Q: The target is the cyclin-dependent kinases regulatory subunit: MSKDIYYSDKYYDEQFEYRHVVLPKELVKMVPKTHLMTEAEWRSIGVQQSRGWIHYMIHKPEPHILLFRRPKTD

The starting nanobody, numbered sequentially like the target, is: QVQLQESGGGLVQAGGSLRLSCAASGRISDSDAMGWFRQAPGKEREFVTAIIWGTGATNYADSVKGRFTISRDNAKNTAYLQMNSLKPEDTAVYYCAGGSLLGLRSPERYPYWGQGTQVTVSS

Backbone model:
Amino acid sequence: MSKDIYYSDKYYDEQFEYRHVVLPKELVKMVPKTHLMTEAEWRSIGVQQSRGWIHYMIHKPEPHILLFRRPKTD
Amino acid sequence: QVQLQESGGGLVQAGGSLRLSCAASGRISDSDAMGWFRQAPGKEREFVTAIIWGTGATNYADSVKGRFTISRDNAKNTAYLQMNSLKPEDTAVYYCAGGSLLGLRSPERYPYWGQGTQVTVSS
Repeated sequence: MSKDIYYSDKYYDEQFEYRHVVLPKELVKMVPKTHLMTEAEWRSIGVQQSRGWIHYMIHKPEPHILLFRRPKTD
Repeated sequence: QVQLQESGGGLVQAGGSLRLSCAASGRISDSDAMGWFRQAPGKEREFVTAIIWGTGATNYADSVKGRFTISRDNAKNTAYLQMNSLKPEDTAVYYCAGGSLLGLRSPERYPYWGQGTQVTVSS
């Protein structure tokens, strides 16, 4: 569906694994512009992913793209 | 508009190494992905690797993990693909792609593409 949330493949540096999540543009209004979301907040928008993901940066040119990272697990 | 130019392709013996470059003419955003894809004759274009420009975080296809390394030089606006332990099945035209955070493994999500550079690995 055109309203589906897109979950990117993961990408990695030495310390973190990363993922971005693309919201349908109609959901952009639900993304806070002034703070990074807690787990409860991004789950309330409809993002479904495992625990431990941190919304670590706001991508201002495209605010419907949510940037996540978490410490790597071996 | 960003234009991409690959270089460094050529003929190499199996087990050898080759380094490809992808020079970009234009600004690459810190959040953009830059990637390498390849296409062998009669086959679909295949993902090789991608790097997120700002973080340097990477994703590799399983078939090249451990042998290929992507890197970038922000000052030269250039991405590199170091290919070691080359095999005949690595023979393909290698394409550089870029310009979208959404790109990664998804070729349809990249707005900018180079012309391709031939890599031939002889047995």

A: Every structure and every effect of a sequence change here is computed, not measured.

Q: Would N59Q make the binder better?

A: Probably not; it looks far worse. The binder's Asn59, in CDR2, hydrogen-bonds to the backbone of the target's Lys10. Glutamine keeps the amide but adds a carbon, and no reliable binding pose emerges, suggesting that this bond needs the shorter reach. The starting design remains the reference, the best so far.

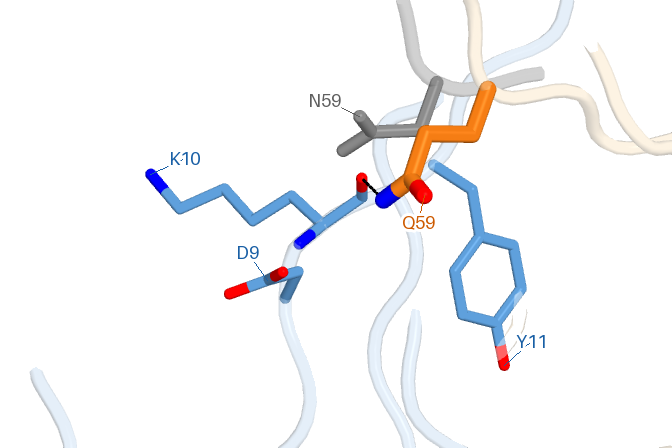
N59Q near the target's Asp9, Lys10 and Tyr11, with the old side chain gray, the new one orange and target residues blue. Dashes in these pictures mark polar contacts in a single prediction; the text follows the consensus of the predictions, so the two can differ.

Q: What is your best estimate for T55I with L101F?

A: Binding strengthens, by this estimate. In CDR2, Thr55 touches the target's Tyr18, while Ile55 also reaches Tyr11. In CDR3, Phe101 loses Leu101's backbone hydrogen bond to the target's His20, but keeps the packing against His20 and Leu67 and adds His59. The binder's Leu104 also gains contact with the target's Asp9. Extra nonpolar coverage may explain the gain, though neither swap can be credited alone. Both enter the reference.

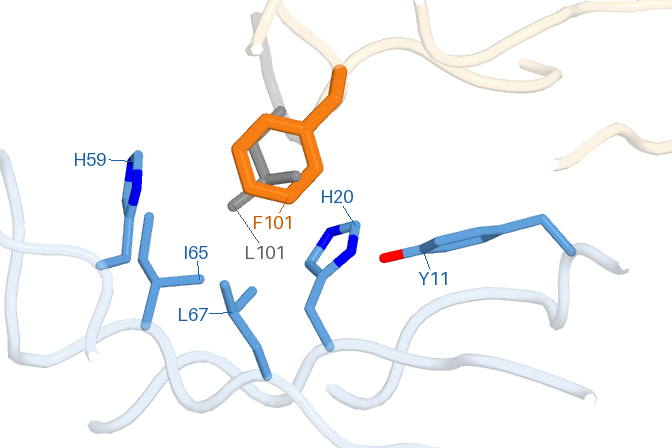
L101F among the target's Tyr11, His20, His59, Ile65 and Leu67.

Q: True or false: the F101M variant binds less tightly than the reference.

A: False; predicted binding is roughly equal. Methionine gives up the target's His59, keeps His20 and Leu67, and restores the backbone bond to His20. A flexible hydrophobic chain apparently serves as well as a ring. Phe101 stays.

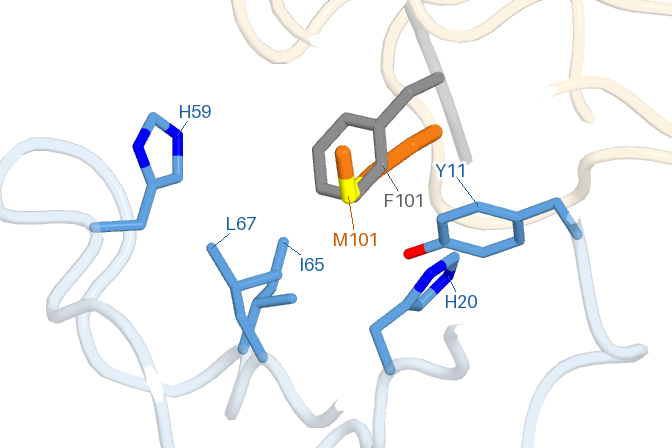
F101M among the target's Tyr11, His20, His59, Ile65 and Leu67.

Q: Is S106L predicted to strengthen or weaken binding?

A: Neither; predicted binding stays about the same. Ser106 in CDR3 has no lasting contact, and leucine only grazes the target's Tyr6, probably too lightly to matter. The binder's Phe101 also picks up the target's Ile65, but the swap is not kept.

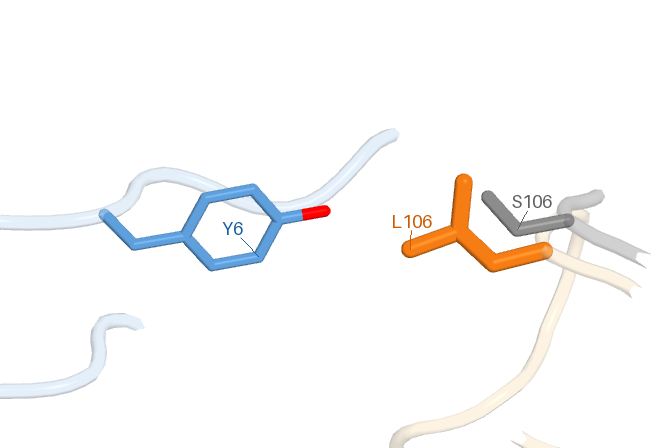
S106L beside the target's Tyr6.

Q: Is A57M with N59D deleterious?

A: Yes, severely so in the prediction, which finds no dependable pose. Ala57 in CDR2 nestles against the target's Tyr11, Tyr12 and Tyr18, where methionine may not fit. Aspartate at binder position 59 lacks the amide that can donate a hydrogen bond to Lys10's backbone. Either could be responsible.

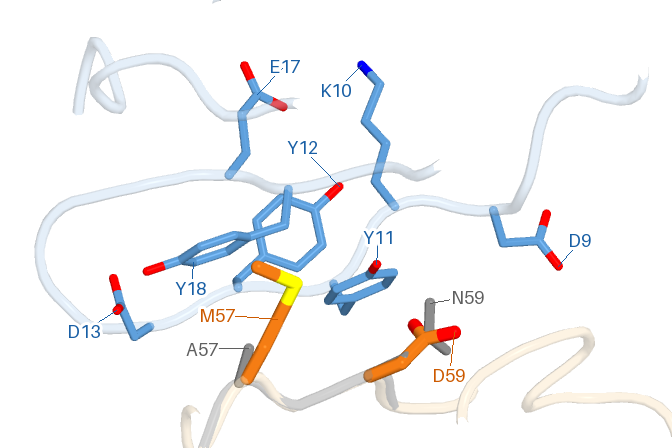
A57M and N59D laid onto the earlier design's pose, near the target's Asp9 to Asp13, Glu17 and Tyr18.

Q: Is A57W with N59D expected to enhance or reduce affinity?

A: It is expected to reduce it sharply, again without a settled pose. Tryptophan could stack with tyrosines, but probably needs far more room than alanine occupies. Since both variants include N59D, neither proves that bulk is the problem. Ala57 and Asn59 remain.

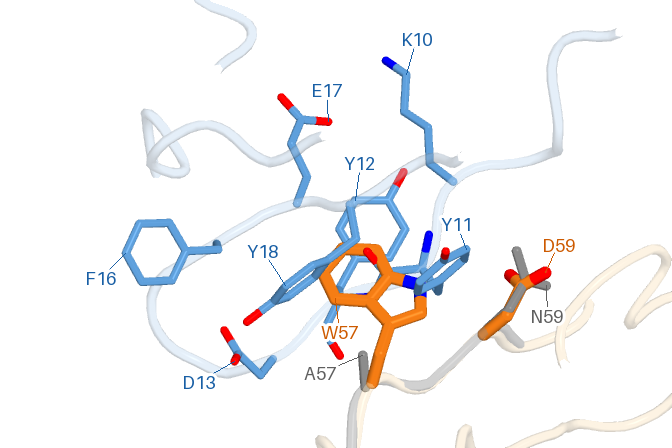
A57W and N59D laid onto the earlier design's pose, near the target's Lys10 to Asp13 and Phe16 to Tyr18.

Q: Would R105K improve the binder?

A: Probably not; it looks unchanged. Arg105 in CDR3 lies against the target's Asp9, and lysine does likewise, while the binder's Phe101 gains contact with Ile65. Either positive side chain seems to suit this acidic neighbor. Arginine stays.

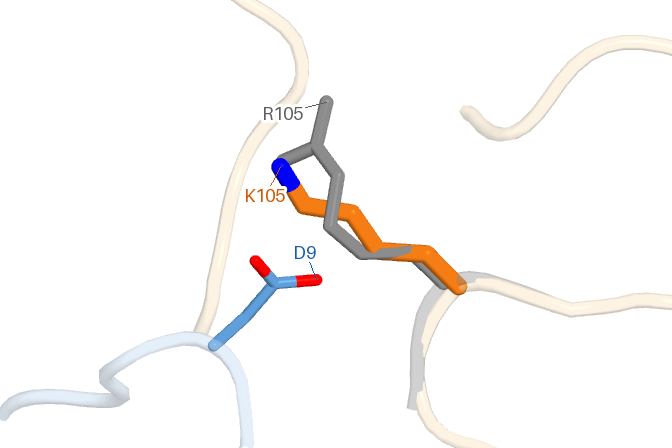
R105K beside the target's Asp9.

Q: How do you estimate A57V with L102V affects binding?

A: It weakens greatly, by this estimate, and the pose becomes uncertain. Valine's branch may crowd the three tyrosines around the binder's Ala57, while shortening Leu102 in CDR3 could cost its packing on the target's His20 and Ile65. The effects cannot be separated, and both swaps are dropped.

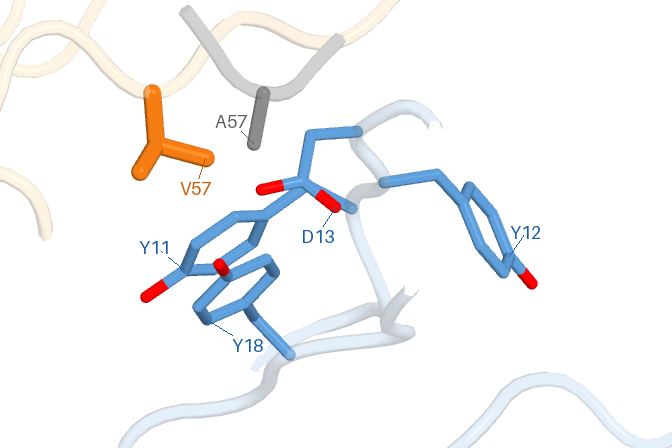
A57V near the target's Tyr11, Tyr12, Asp13 and Tyr18.

Q: True or false: I52R with L104K loosens binding.

A: True, it is predicted to bind far less tightly, with no convincing pose. Ile52 in CDR2 and Leu104 in CDR3 both rest on the target's Tyr11, and Leu104 also meets Asp9. Two charged replacements plausibly spoil the nonpolar cover around that ring, though their shares are unknown. Neither is kept.

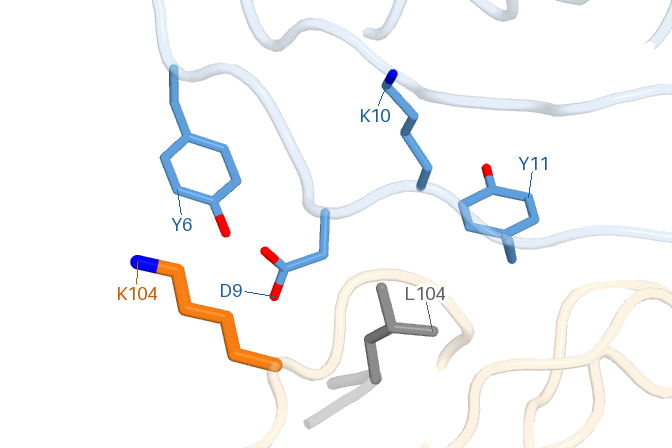
L104K laid onto the earlier design's pose, near the target's Tyr6, Asp9, Lys10 and Tyr11.

Q: Does the prediction have G103Y strengthening or weakening binding?

A: Strengthening it. Gly103 in CDR3 has no side chain and no steady contact, whereas tyrosine packs against the target's Tyr6. The binder's Leu102 also gains a backbone hydrogen bond to His20, while Leu104 loses touch with Asp9. The new aromatic pairing probably helps by widening the interface. Tyr103 joins the reference.

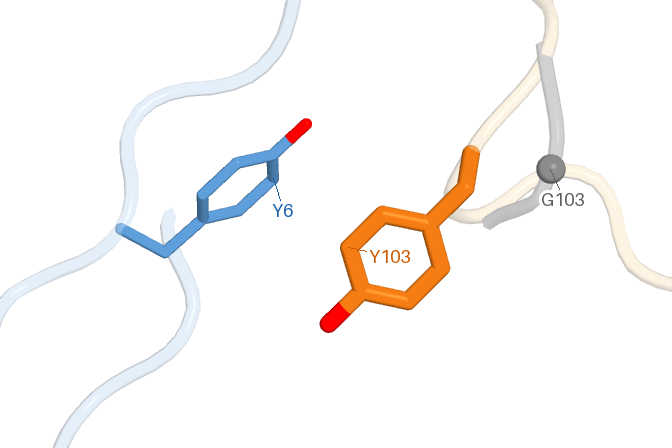
G103Y beside the target's Tyr6.

Q: Is L104R harmful to binding?

A: Yes, it is predicted to be very harmful. Arginine keeps leucine's contact with the target's Tyr11 and adds a hydrogen bond to Asp9's backbone. However, the binder's Ile55 loses Tyr11, and Asn59 trades its bond to Lys10 for packing on Tyr11. The long, charged side chain seems to unsettle CDR2's fit, so Leu104 stays.

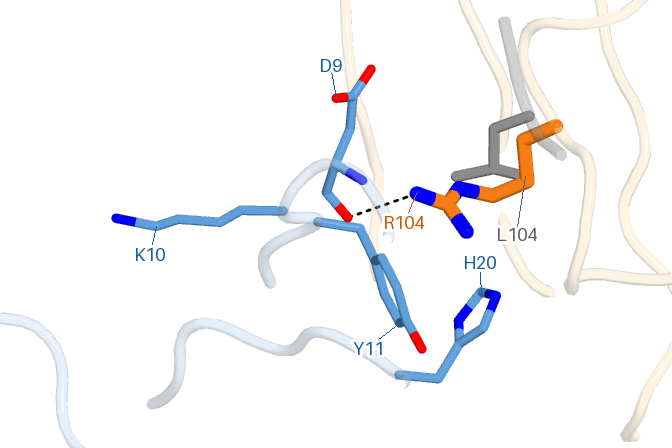
L104R near the target's Asp9, Lys10, Tyr11 and His20.

Q: Should we expect A57G to raise or lower affinity?

A: It is expected to lower it. Without alanine's methyl group, the residue only brushes the target's Tyr11 and Tyr12 and loses Tyr18. The binder's Thr58 gains a hydrogen bond to Tyr12's backbone, but Phe101 loses the target's His59. That methyl appears to fill a small space among the rings, and it is retained.

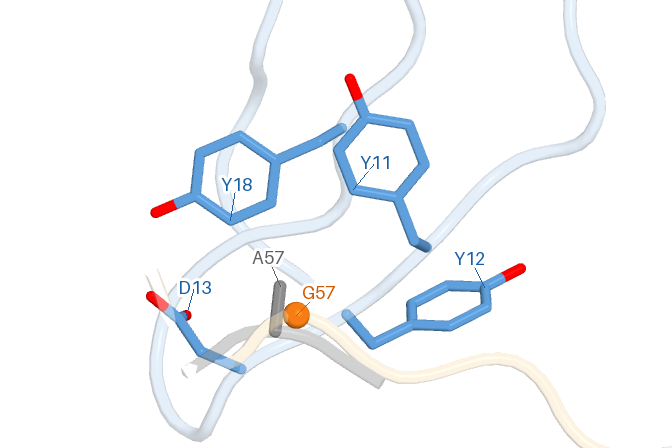
A57G near the target's Tyr11, Tyr12, Asp13 and Tyr18.

Q: Would L102T make a better binder?

A: Probably, yes. Threonine keeps the backbone hydrogen bond to the target's His20 while giving up leucine's packing on His20 and Ile65, so the contacts do not explain the gain. Leucine's bulk seems dispensable, which casts more suspicion on A57V in the earlier pairing with L102V. Thr102 enters the reference.

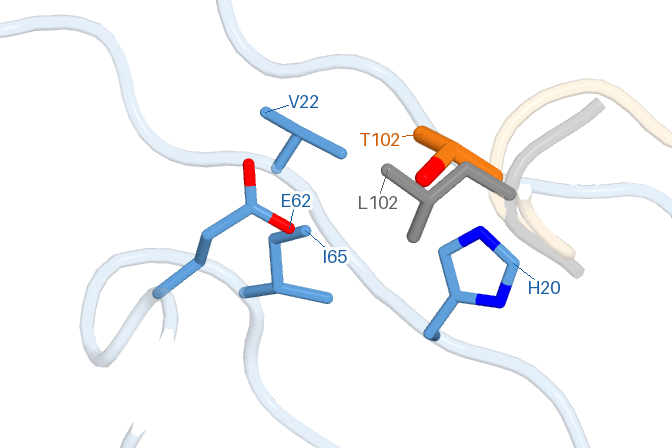
L102T near the target's His20, Val22, Glu62 and Ile65.

Q: What is your estimate for Y103N with L104T?

A: Binding weakens greatly, by this estimate, and no trustworthy pose remains. The binder's Tyr103 and Leu104 cover the target's Tyr6 and Tyr11, respectively. Smaller, polar residues probably leave both rings poorly covered, although either swap might dominate. The reference stands.

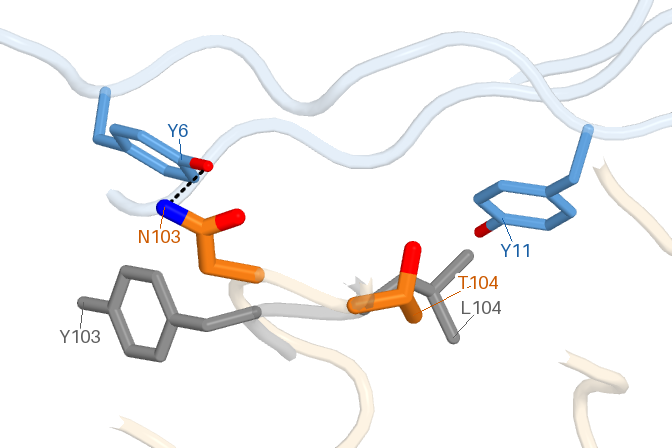
Y103N and L104T near the target's Tyr6 and Tyr11.

Q: True or false: G56K with L104W binds less tightly than the reference.

A: False; it is predicted to bind more tightly. Lys56 in CDR2 only skims the target's Tyr12, as glycine does. Trp104 keeps leucine's contact with Tyr11 and extends to Asp9. Its broad ring is the likelier contributor, but the swaps arrive together, and both are carried forward.

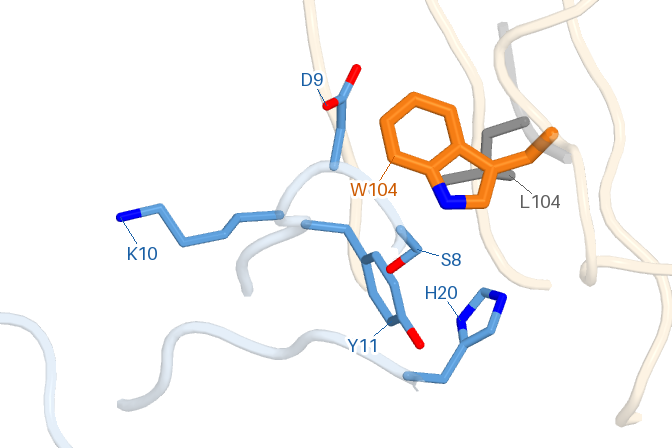
L104W near the target's Ser8 to Tyr11 and His20.

Q: Is W104Q predicted to tighten or weaken binding?

A: It is predicted to weaken it. Glutamine still meets the target's Tyr11 but loses Asp9. The binder's Phe101 gains Ile65, yet Ile55 loses Tyr11 and Asn59 loses its bond to Lys10, as with L104R. A large hydrophobic residue here seems to help seat CDR2, so Trp104 stays.

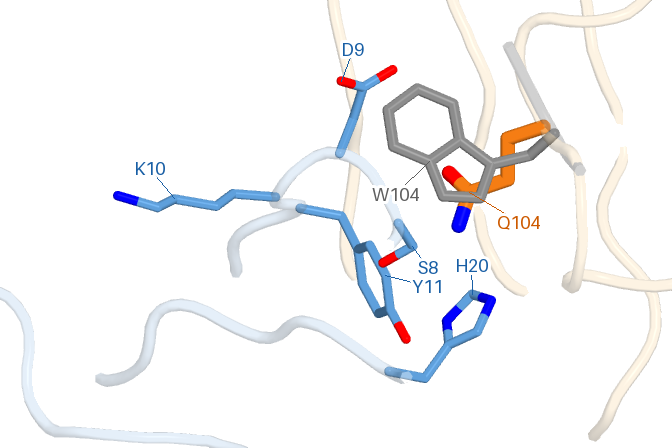
W104Q near the target's Ser8 to Tyr11 and His20.

Q: Is I55F deleterious?

A: Yes, according to the prediction. The binder's Ile55 lies against the target's Tyr11 and Tyr18, whereas phenylalanine leaves both for the target's Tyr56 and Met57. The ring may be too large for the original niche, and its new contacts apparently do not compensate. Isoleucine remains.

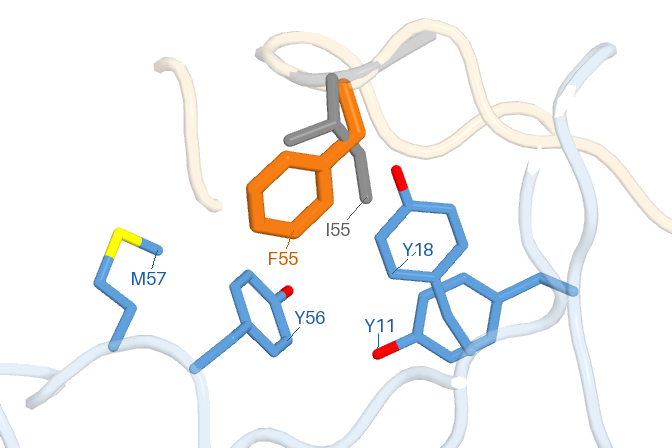
I55F among the target's Tyr11, Tyr18, Tyr56 and Met57.

Q: Is S31D expected to be affinity-enhancing or affinity-reducing?

A: It is expected to be strongly reducing. Ser31 in CDR1 only grazes the target's His59 in the reference, while aspartate presses against it. Partly burying a charge without a hydrogen bond could be costly, but the contacts alone do not explain so large a drop. Ser31 stays.

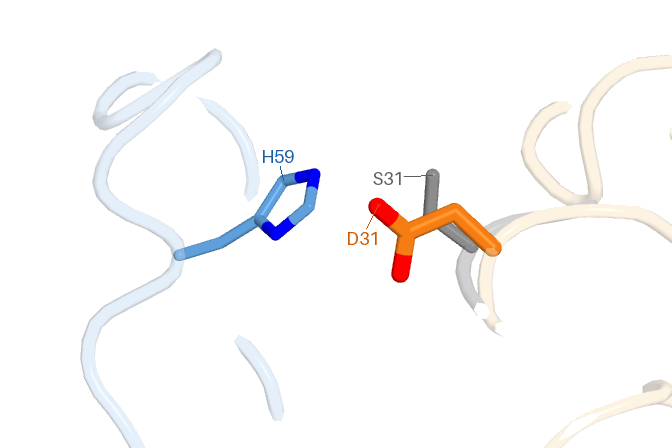
S31D beside the target's His59.

Q: Which design comes out best overall?

A: The one carrying T55I, G56K, L101F, L102T, G103Y and L104W. It is predicted to bind far better than the start, with a confidently modelled interface.

Its sequence is: QVQLQESGGGLVQAGGSLRLSCAASGRISDSDAMGWFRQAPGKEREFVTAIIWGIKATNYADSVKGRFTISRDNAKNTAYLQMNSLKPEDTAVYYCAGGSFTYWRSPERYPYWGQGTQVTVSS

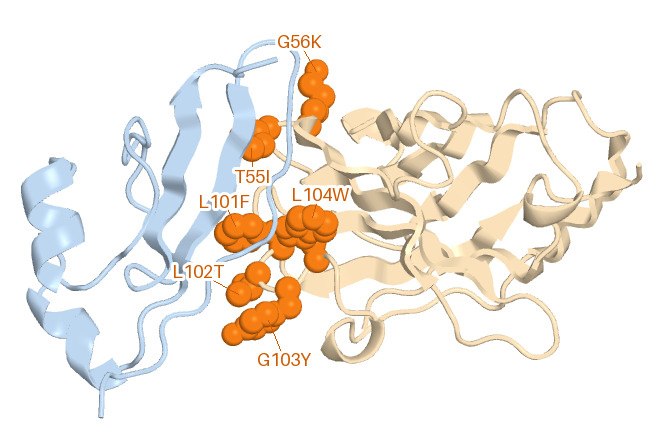
The whole final complex, with the target pale blue, the binder pale orange and side chains that differ from the start as orange spheres.

Q: What does this target want from a binder?

A: The predictions favor close-fitting nonpolar cover for its tyrosines. The binder's Ile52, Ile55, Ala57 and Trp104 surround the target's Tyr11, with Ile55 and Ala57 also meeting Tyr18, and the binder's Tyr103 adds the target's Tyr6. Binder position 101 takes phenylalanine or methionine against the target's His20 and Leu67.

Polar anchors complete the modelled interface. The binder's Thr58 pairs backbone to backbone with the target's Tyr12, Asn59 bonds to Lys10's backbone, and Thr102, preferred over leucine, bonds through its backbone to His20. Arg105 forms a salt bridge with the target's Asp9, though lysine looks comparable.

On the binder, the predictions argue against lengthening Asn59, placing arginine or glutamine at 104, phenylalanine at 55, aspartate at 31 or glycine at 57. Larger residues at 57 also look risky, although they appear only alongside other swaps.